# Designing a minibinder for a Streptomyces DUF4279 protein

The target is a DUF4279 domain-containing protein from Streptomyces.

Target sequence: MLSESDEGLAMESDASMQAPQDWVLTDVALIIKSPGLDSTMLTRCLGITPTLVVEPGTDPRDPAGEWRFQCDERTTRDFRQQLDIVLSSVEPKQGELQRLSSGGYDVHLRVYGFTHDEAFIGFSHEEWERISGLGVSLELAPNTNAR

Starting minibinder: MANYRYIISFTDDGIELIVKNDNGELVKVSDLPLKDLSGKDVEIHFKIYKDKVELKIIVDGEVVDTITEKKI

Every structure here is computed, and each sequence change is judged from the modelled interface rather than measured.

## The binder's first and fourth strands

Any binding penalty from combining A2S, F46M and I48L? Prediction: yes, a penalty. Binder Met46 keeps the phenylalanine's contacts with target Trp23, Ile121 and Leu140. Leu48 loses target Thr115 but adds a backbone hydrogen bond to Glu118, while position 2 still only grazes target Thr144. These small differences leave the penalty unexplained, and the starting design remains the reference, the best so far.

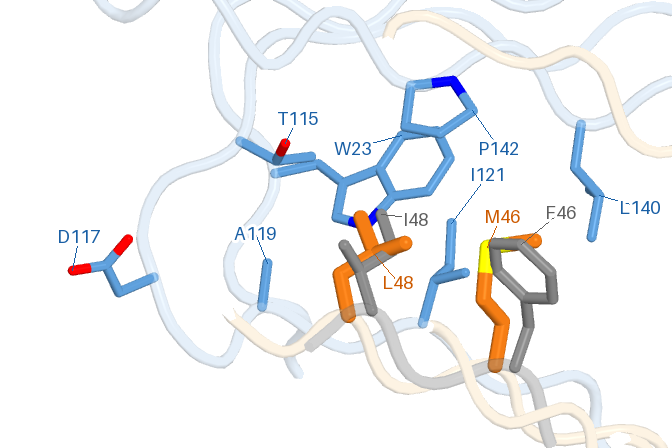
I48L and F46M near target Trp23, Ile121 and Pro142, with old side chains gray, new ones orange and target residues blue. The close-ups each come from a single predicted structure, whose polar contacts are dashed; a bond that most other predictions lack is treated as absent in the text.

Does Y6S undermine what the reference does well? Prediction: yes, it undermines it. Binder Tyr6 rests against target Pro142 and bonds through its backbone to Leu140; serine holds neither. The binder moves, and its fourth strand loses backbone bonds to target Ile121 and Phe123, suggesting that the ring helps anchor it.

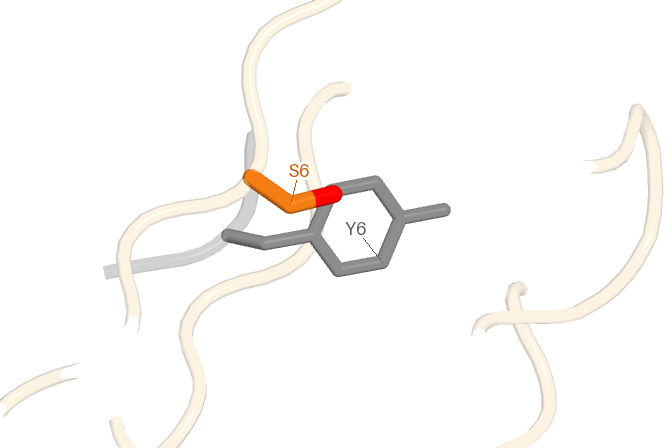
Y6S, with the old binder laid onto the new pose.

Is the N3Y, F10L, F46I variant a stronger or weaker binder than the reference? Prediction: much weaker. Tyr3 lacks the asparagine's hydrogen bonds to target Asn143 and Thr144, and Leu10 loses target Ser132. Ile46 gives up target Trp23 and changes backbone partner from Ile121 to Ala119. Any of these could contribute.

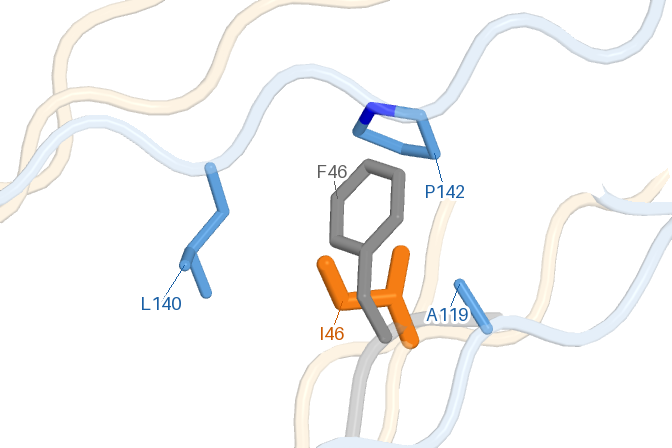
F46I beside target Ala119, Leu140 and Pro142.

Does the I8E, K47I variant gain or lose affinity? Prediction: it loses heavily, and cannot be placed reliably on the target. In the reference, binder Ile8 nestles among target Trp128, Leu138 and Leu140, while Lys47 lies against target Phe120. Burying a charge in that greasy patch is a plausible cause, though neither swap is tested alone.

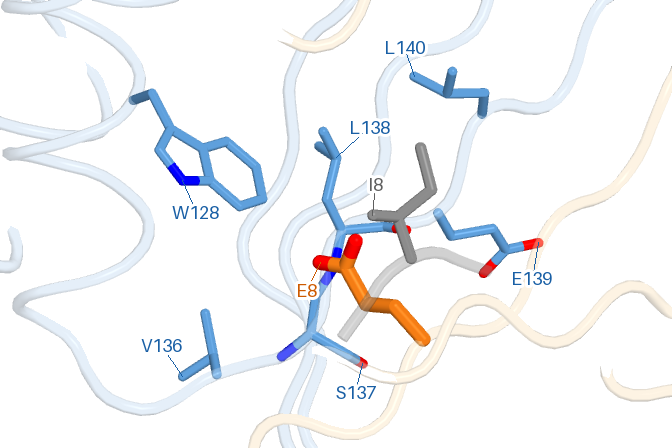
I8E laid onto the earlier pose, near target Trp128, Leu138 and Leu140.

## Along the target's strands

Any binding penalty from I7V, H45E and K70L? Prediction: none; it's a bonus. Val7 touches target Glu139 as isoleucine did, Glu45 loses the histidine's contact with target Phe120, and position 70 has no steady target partner before or after. Binder Arg5 newly reaches target Ala141, but the contacts offer little explanation. This variant becomes the reference.

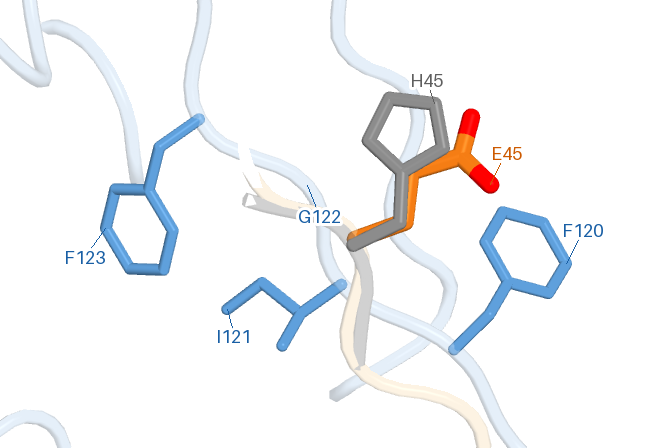
H45E beside target Phe120, Ile121 and Gly122.

Do R5E and I48T undermine the new reference? Prediction: yes, they set it back. Binder Arg5, although near target Arg110, forms a salt bridge with Glu139; Glu5 puts a like charge there instead. Thr48 trades its side-chain packing against target Ala119 for a hydrogen bond to that residue's backbone. Repulsion at position 5 is the likelier culprit.

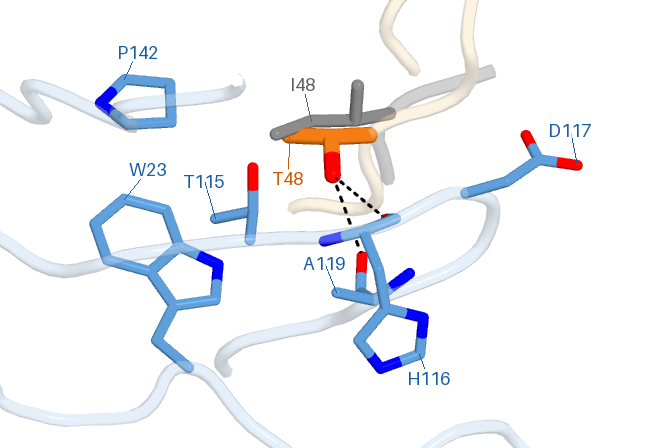
I48T near target Thr115, Ala119 and Pro142.

Do I8V and F46N make a stronger or weaker binder? Prediction: far weaker. Val8 retains its hold on target Leu138, but Asn46 leaves target Trp23, Ile121 and Leu140 for Ala119, and the binder settles differently. A polar amide probably suits that hydrophobic cluster poorly, although the valine may share the blame.

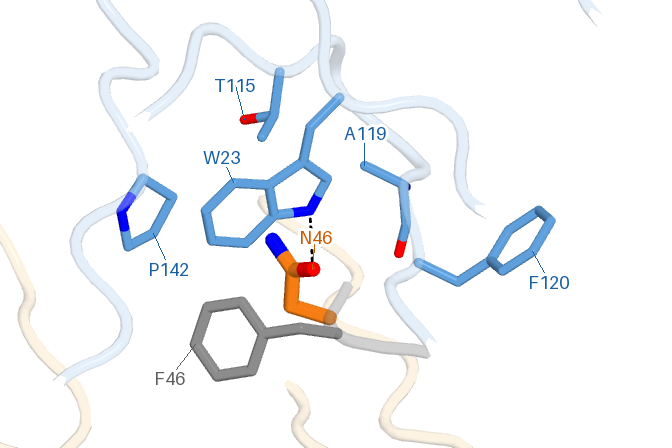
F46N near target Trp23, Ala119 and Phe120.

Is affinity gained or lost with N3W, V7I and I44P? Prediction: lost, by a wide margin. Trp3 drops the asparagine's hydrogen bonds to target Asn143 and Thr144, and Ile7 only brushes target Glu139. Pro44 still meets target Trp128 and keeps a backbone bond to Phe123, but proline lacks an amide hydrogen and generally fits strands badly. Both the lost bonds and strand strain could matter.

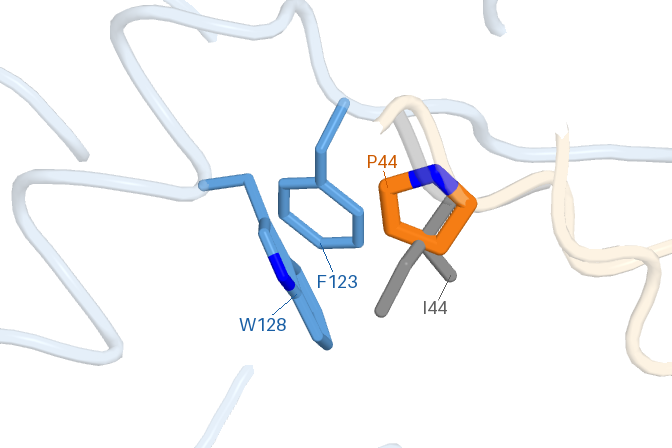
I44P beside target Phe123 and Trp128.

Any binding penalty from R5D, I8V and E43F? Prediction: yes, a severe one, with no dependable bound arrangement. In the reference, binder Arg5 pairs with target Glu139, Ile8 meets Leu138, and Glu43 lies against Ser124 and His125. An acid at position 5 and a shortened residue 8 each echo an earlier setback, but their shares cannot be separated.

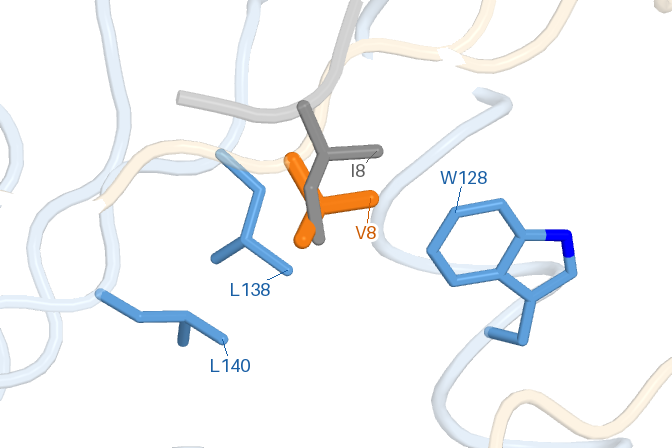
I8V laid onto the earlier pose, near target Trp128, Leu138 and Leu140.

## Around target His125 and Trp128

Do V42S and E45W erode the reference's strengths? Prediction: yes, they do. Ser42 replaces valine's packing against target Trp128 with hydrogen bonds to it and His125. Trp45 reaches target Pro20 and Gly122, while binder Asp41 and Glu43 lose His125. The new contacts may not repay the lost nonpolar cover on Trp128.

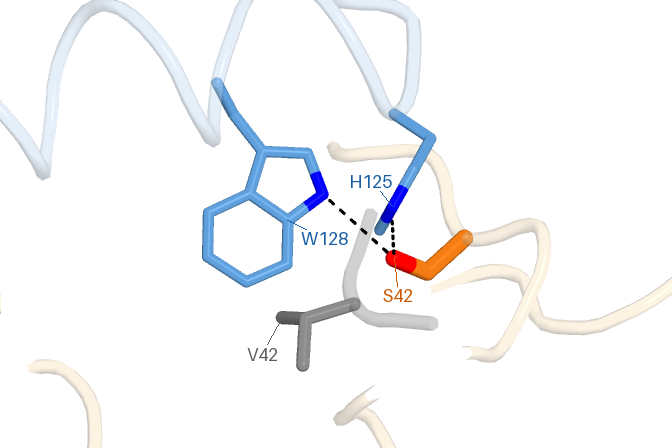
V42S beside target His125 and Trp128.

Is the Y6L, V42A, I44M variant stronger or weaker? Prediction: weaker. Leu6 loses target Pro142 and the backbone bond to Leu140. Ala42 and Met44 still touch target Trp128, but their backbone partners slide from His125 to Phe123 and from Phe123 to Ile121. As with Y6S, removing the tyrosine accompanies a displaced binder, though here other swaps are involved.

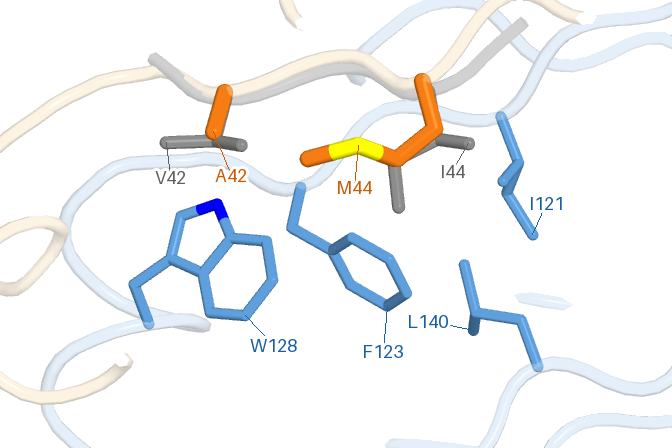
I44M and V42A near target Ile121, Phe123, Trp128 and Leu140.

Does E43D gain or lose affinity? Prediction: neither; affinity is essentially unchanged. The shorter acid keeps target Ser124 and His125 and adds hydrogen bonding to the histidine, which perhaps just replaces bonding to water. The reference keeps Glu43.

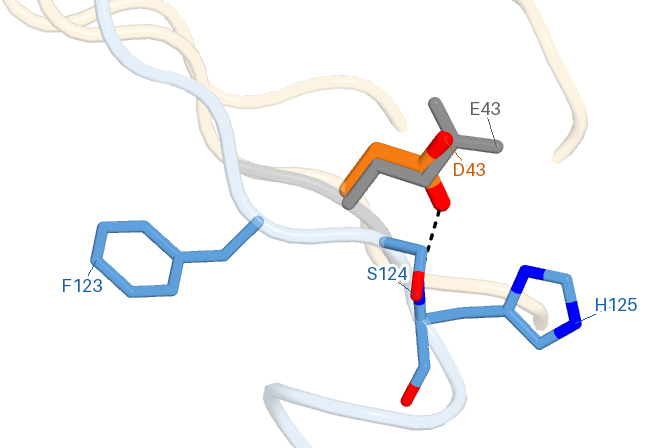
E43D beside target Phe123, Ser124 and His125.

## The hydrophobic patches and their rims

Any binding penalty from F10K and I48T? Prediction: none; binding improves. Lys10 keeps target Ser132 but here loses the phenylalanine's contact with Trp128. Thr48 again hydrogen-bonds to target Ala119's backbone, and binder Tyr49 gains target Glu118. Both sites may welcome polar groups, though neither swap can claim the credit. The result also supports blaming R5E earlier. This variant is now the reference.

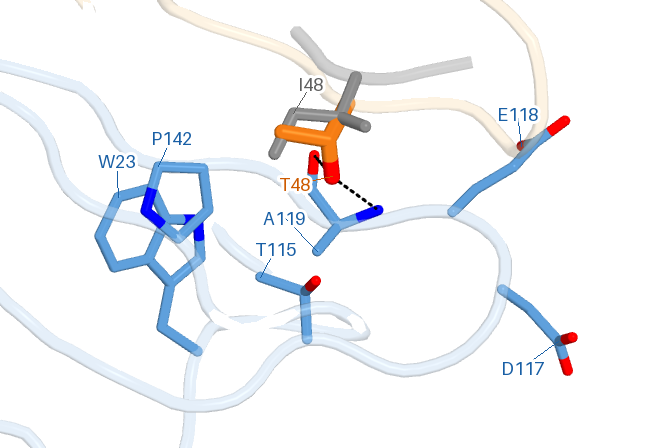
I48T near target Glu118, Ala119 and Pro142.

Does F46L undermine what this reference does well? Prediction: no, it builds on it. Leucine gives up packing against target Trp23 and Ile121 but keeps Leu140 and the backbone bond to Ile121. Binder Thr48 trades target Pro142 for Thr115, and Lys71 reaches target Thr144. A smaller hydrophobic residue may let the strand settle better, provided it keeps that backbone pairing, which Ile46 and Asn46 did not. Leu46 joins the reference.

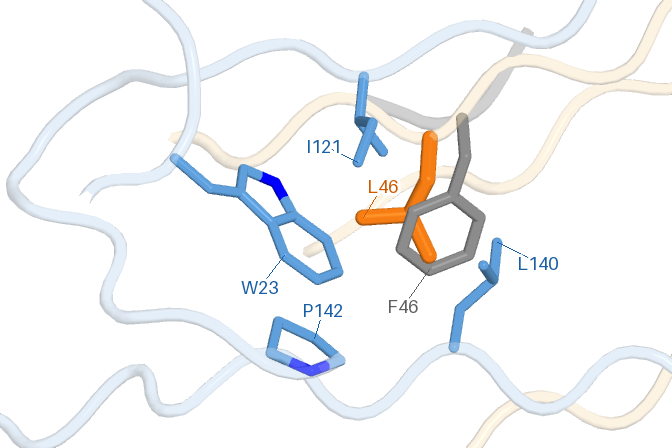
F46L among target Trp23, Ile121, Leu140 and Pro142.

Does D41Q make a stronger or weaker binder? Prediction: neither, about on par. Both side chains lie against target His125, so this loop position seems not to need a charge. Asp41 stays.

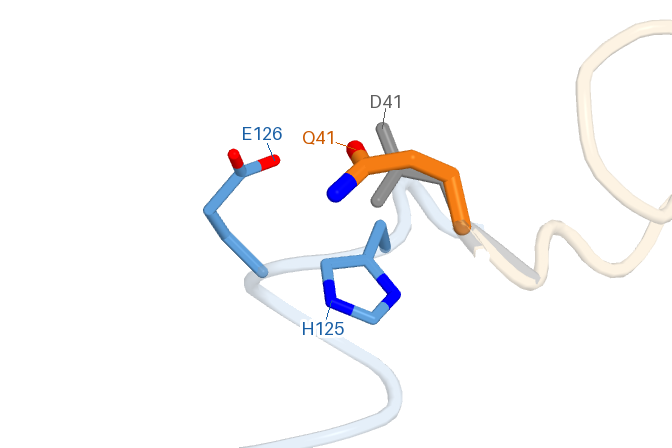
D41Q beside target His125 and Glu126.

Is affinity gained or lost with K10R? Prediction: neither; it holds about level. In the current reference, binder Lys10 touches target Trp128 and Ser132. Arginine adds a salt bridge to target Glu129 and a hydrogen bond to Ser132 but loses Trp128, perhaps an even trade. Lys10 stays.

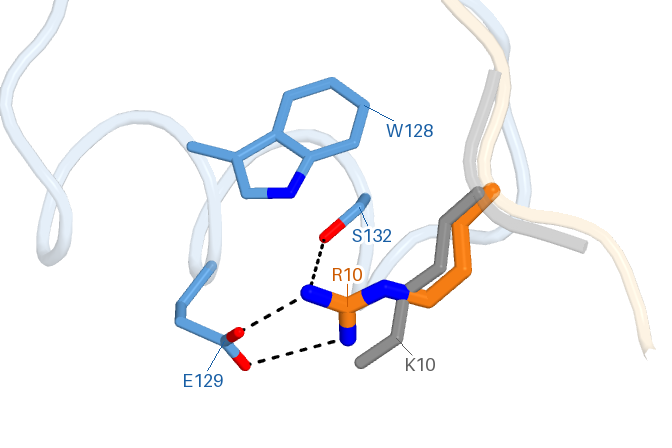
K10R near target Trp128, Glu129 and Ser132.

Any binding penalty from N3D, K10L and K47D? Prediction: yes, there is one. Asp3 preserves the hydrogen bonds to target Thr144, but Leu10 loses target Trp128 and Asp47 all but releases target Phe120. Lost packing may be responsible, as may added negative charge facing an acidic target. The reference stands.

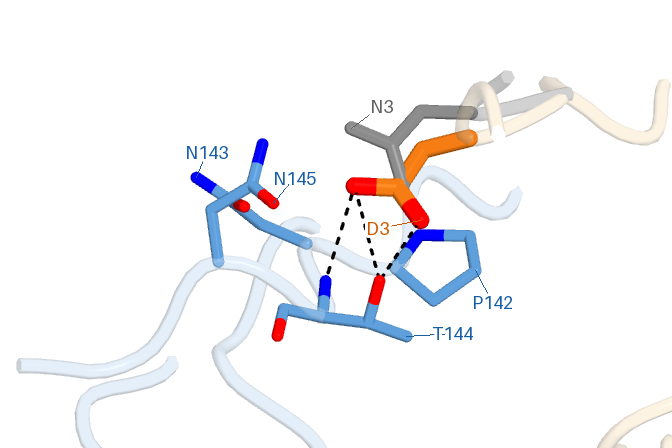
N3D near target Pro142, Asn143 and Thr144.

## What this target wants

The best design carries I7V, F10K, H45E, F46L, I48T and K70L. It has a confidently modelled interface and is predicted to bind far better than the start.

Final minibinder: MANYRYVISKTDDGIELIVKNDNGELVKVSDLPLKDLSGKDVEIELKTYKDKVELKIIVDGEVVDTITELKI

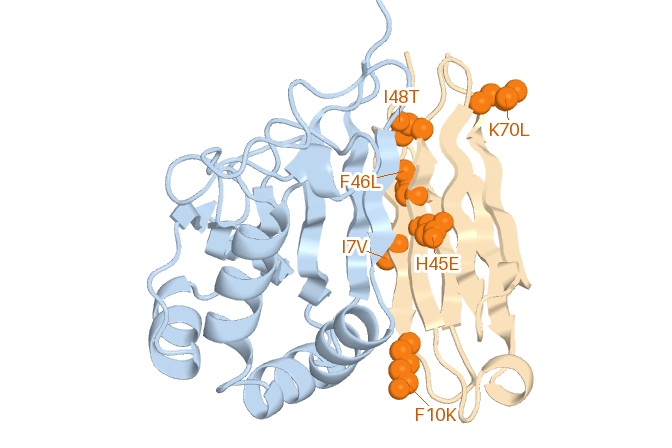
The final complex, with the target pale blue, the binder pale orange and changed side chains as orange spheres.

The predictions favor two binder strands paired backbone to backbone with the target: Tyr6 and Ile8 with target Leu140 and Leu138, and positions 42, 44, 46, 48 and 50 with the target stretch from His125 back to Asp117. They favor hydrophobic side chains at binder positions 8, 15, 42 and 44 around target Trp128, tyrosine at 6 against Pro142, and leucine at 46 against Leu140.

At the rim, the preferred binder has Asn3 bonding to target Thr144, Arg5 beside Glu139, Lys47 over Phe120, a long basic residue at 10 and threonine at 48. Positions 41 and 43 tolerate the modest polar swaps tried.

The predictions argue against losing Tyr6 and, less certainly because these swaps came in groups, against acids at 5, 8 or 47, valine at 8, polar residues at 42 or 46, aromatics at 3 and proline at 44. They reward keeping the strands in register more consistently than adding hydrogen bonds.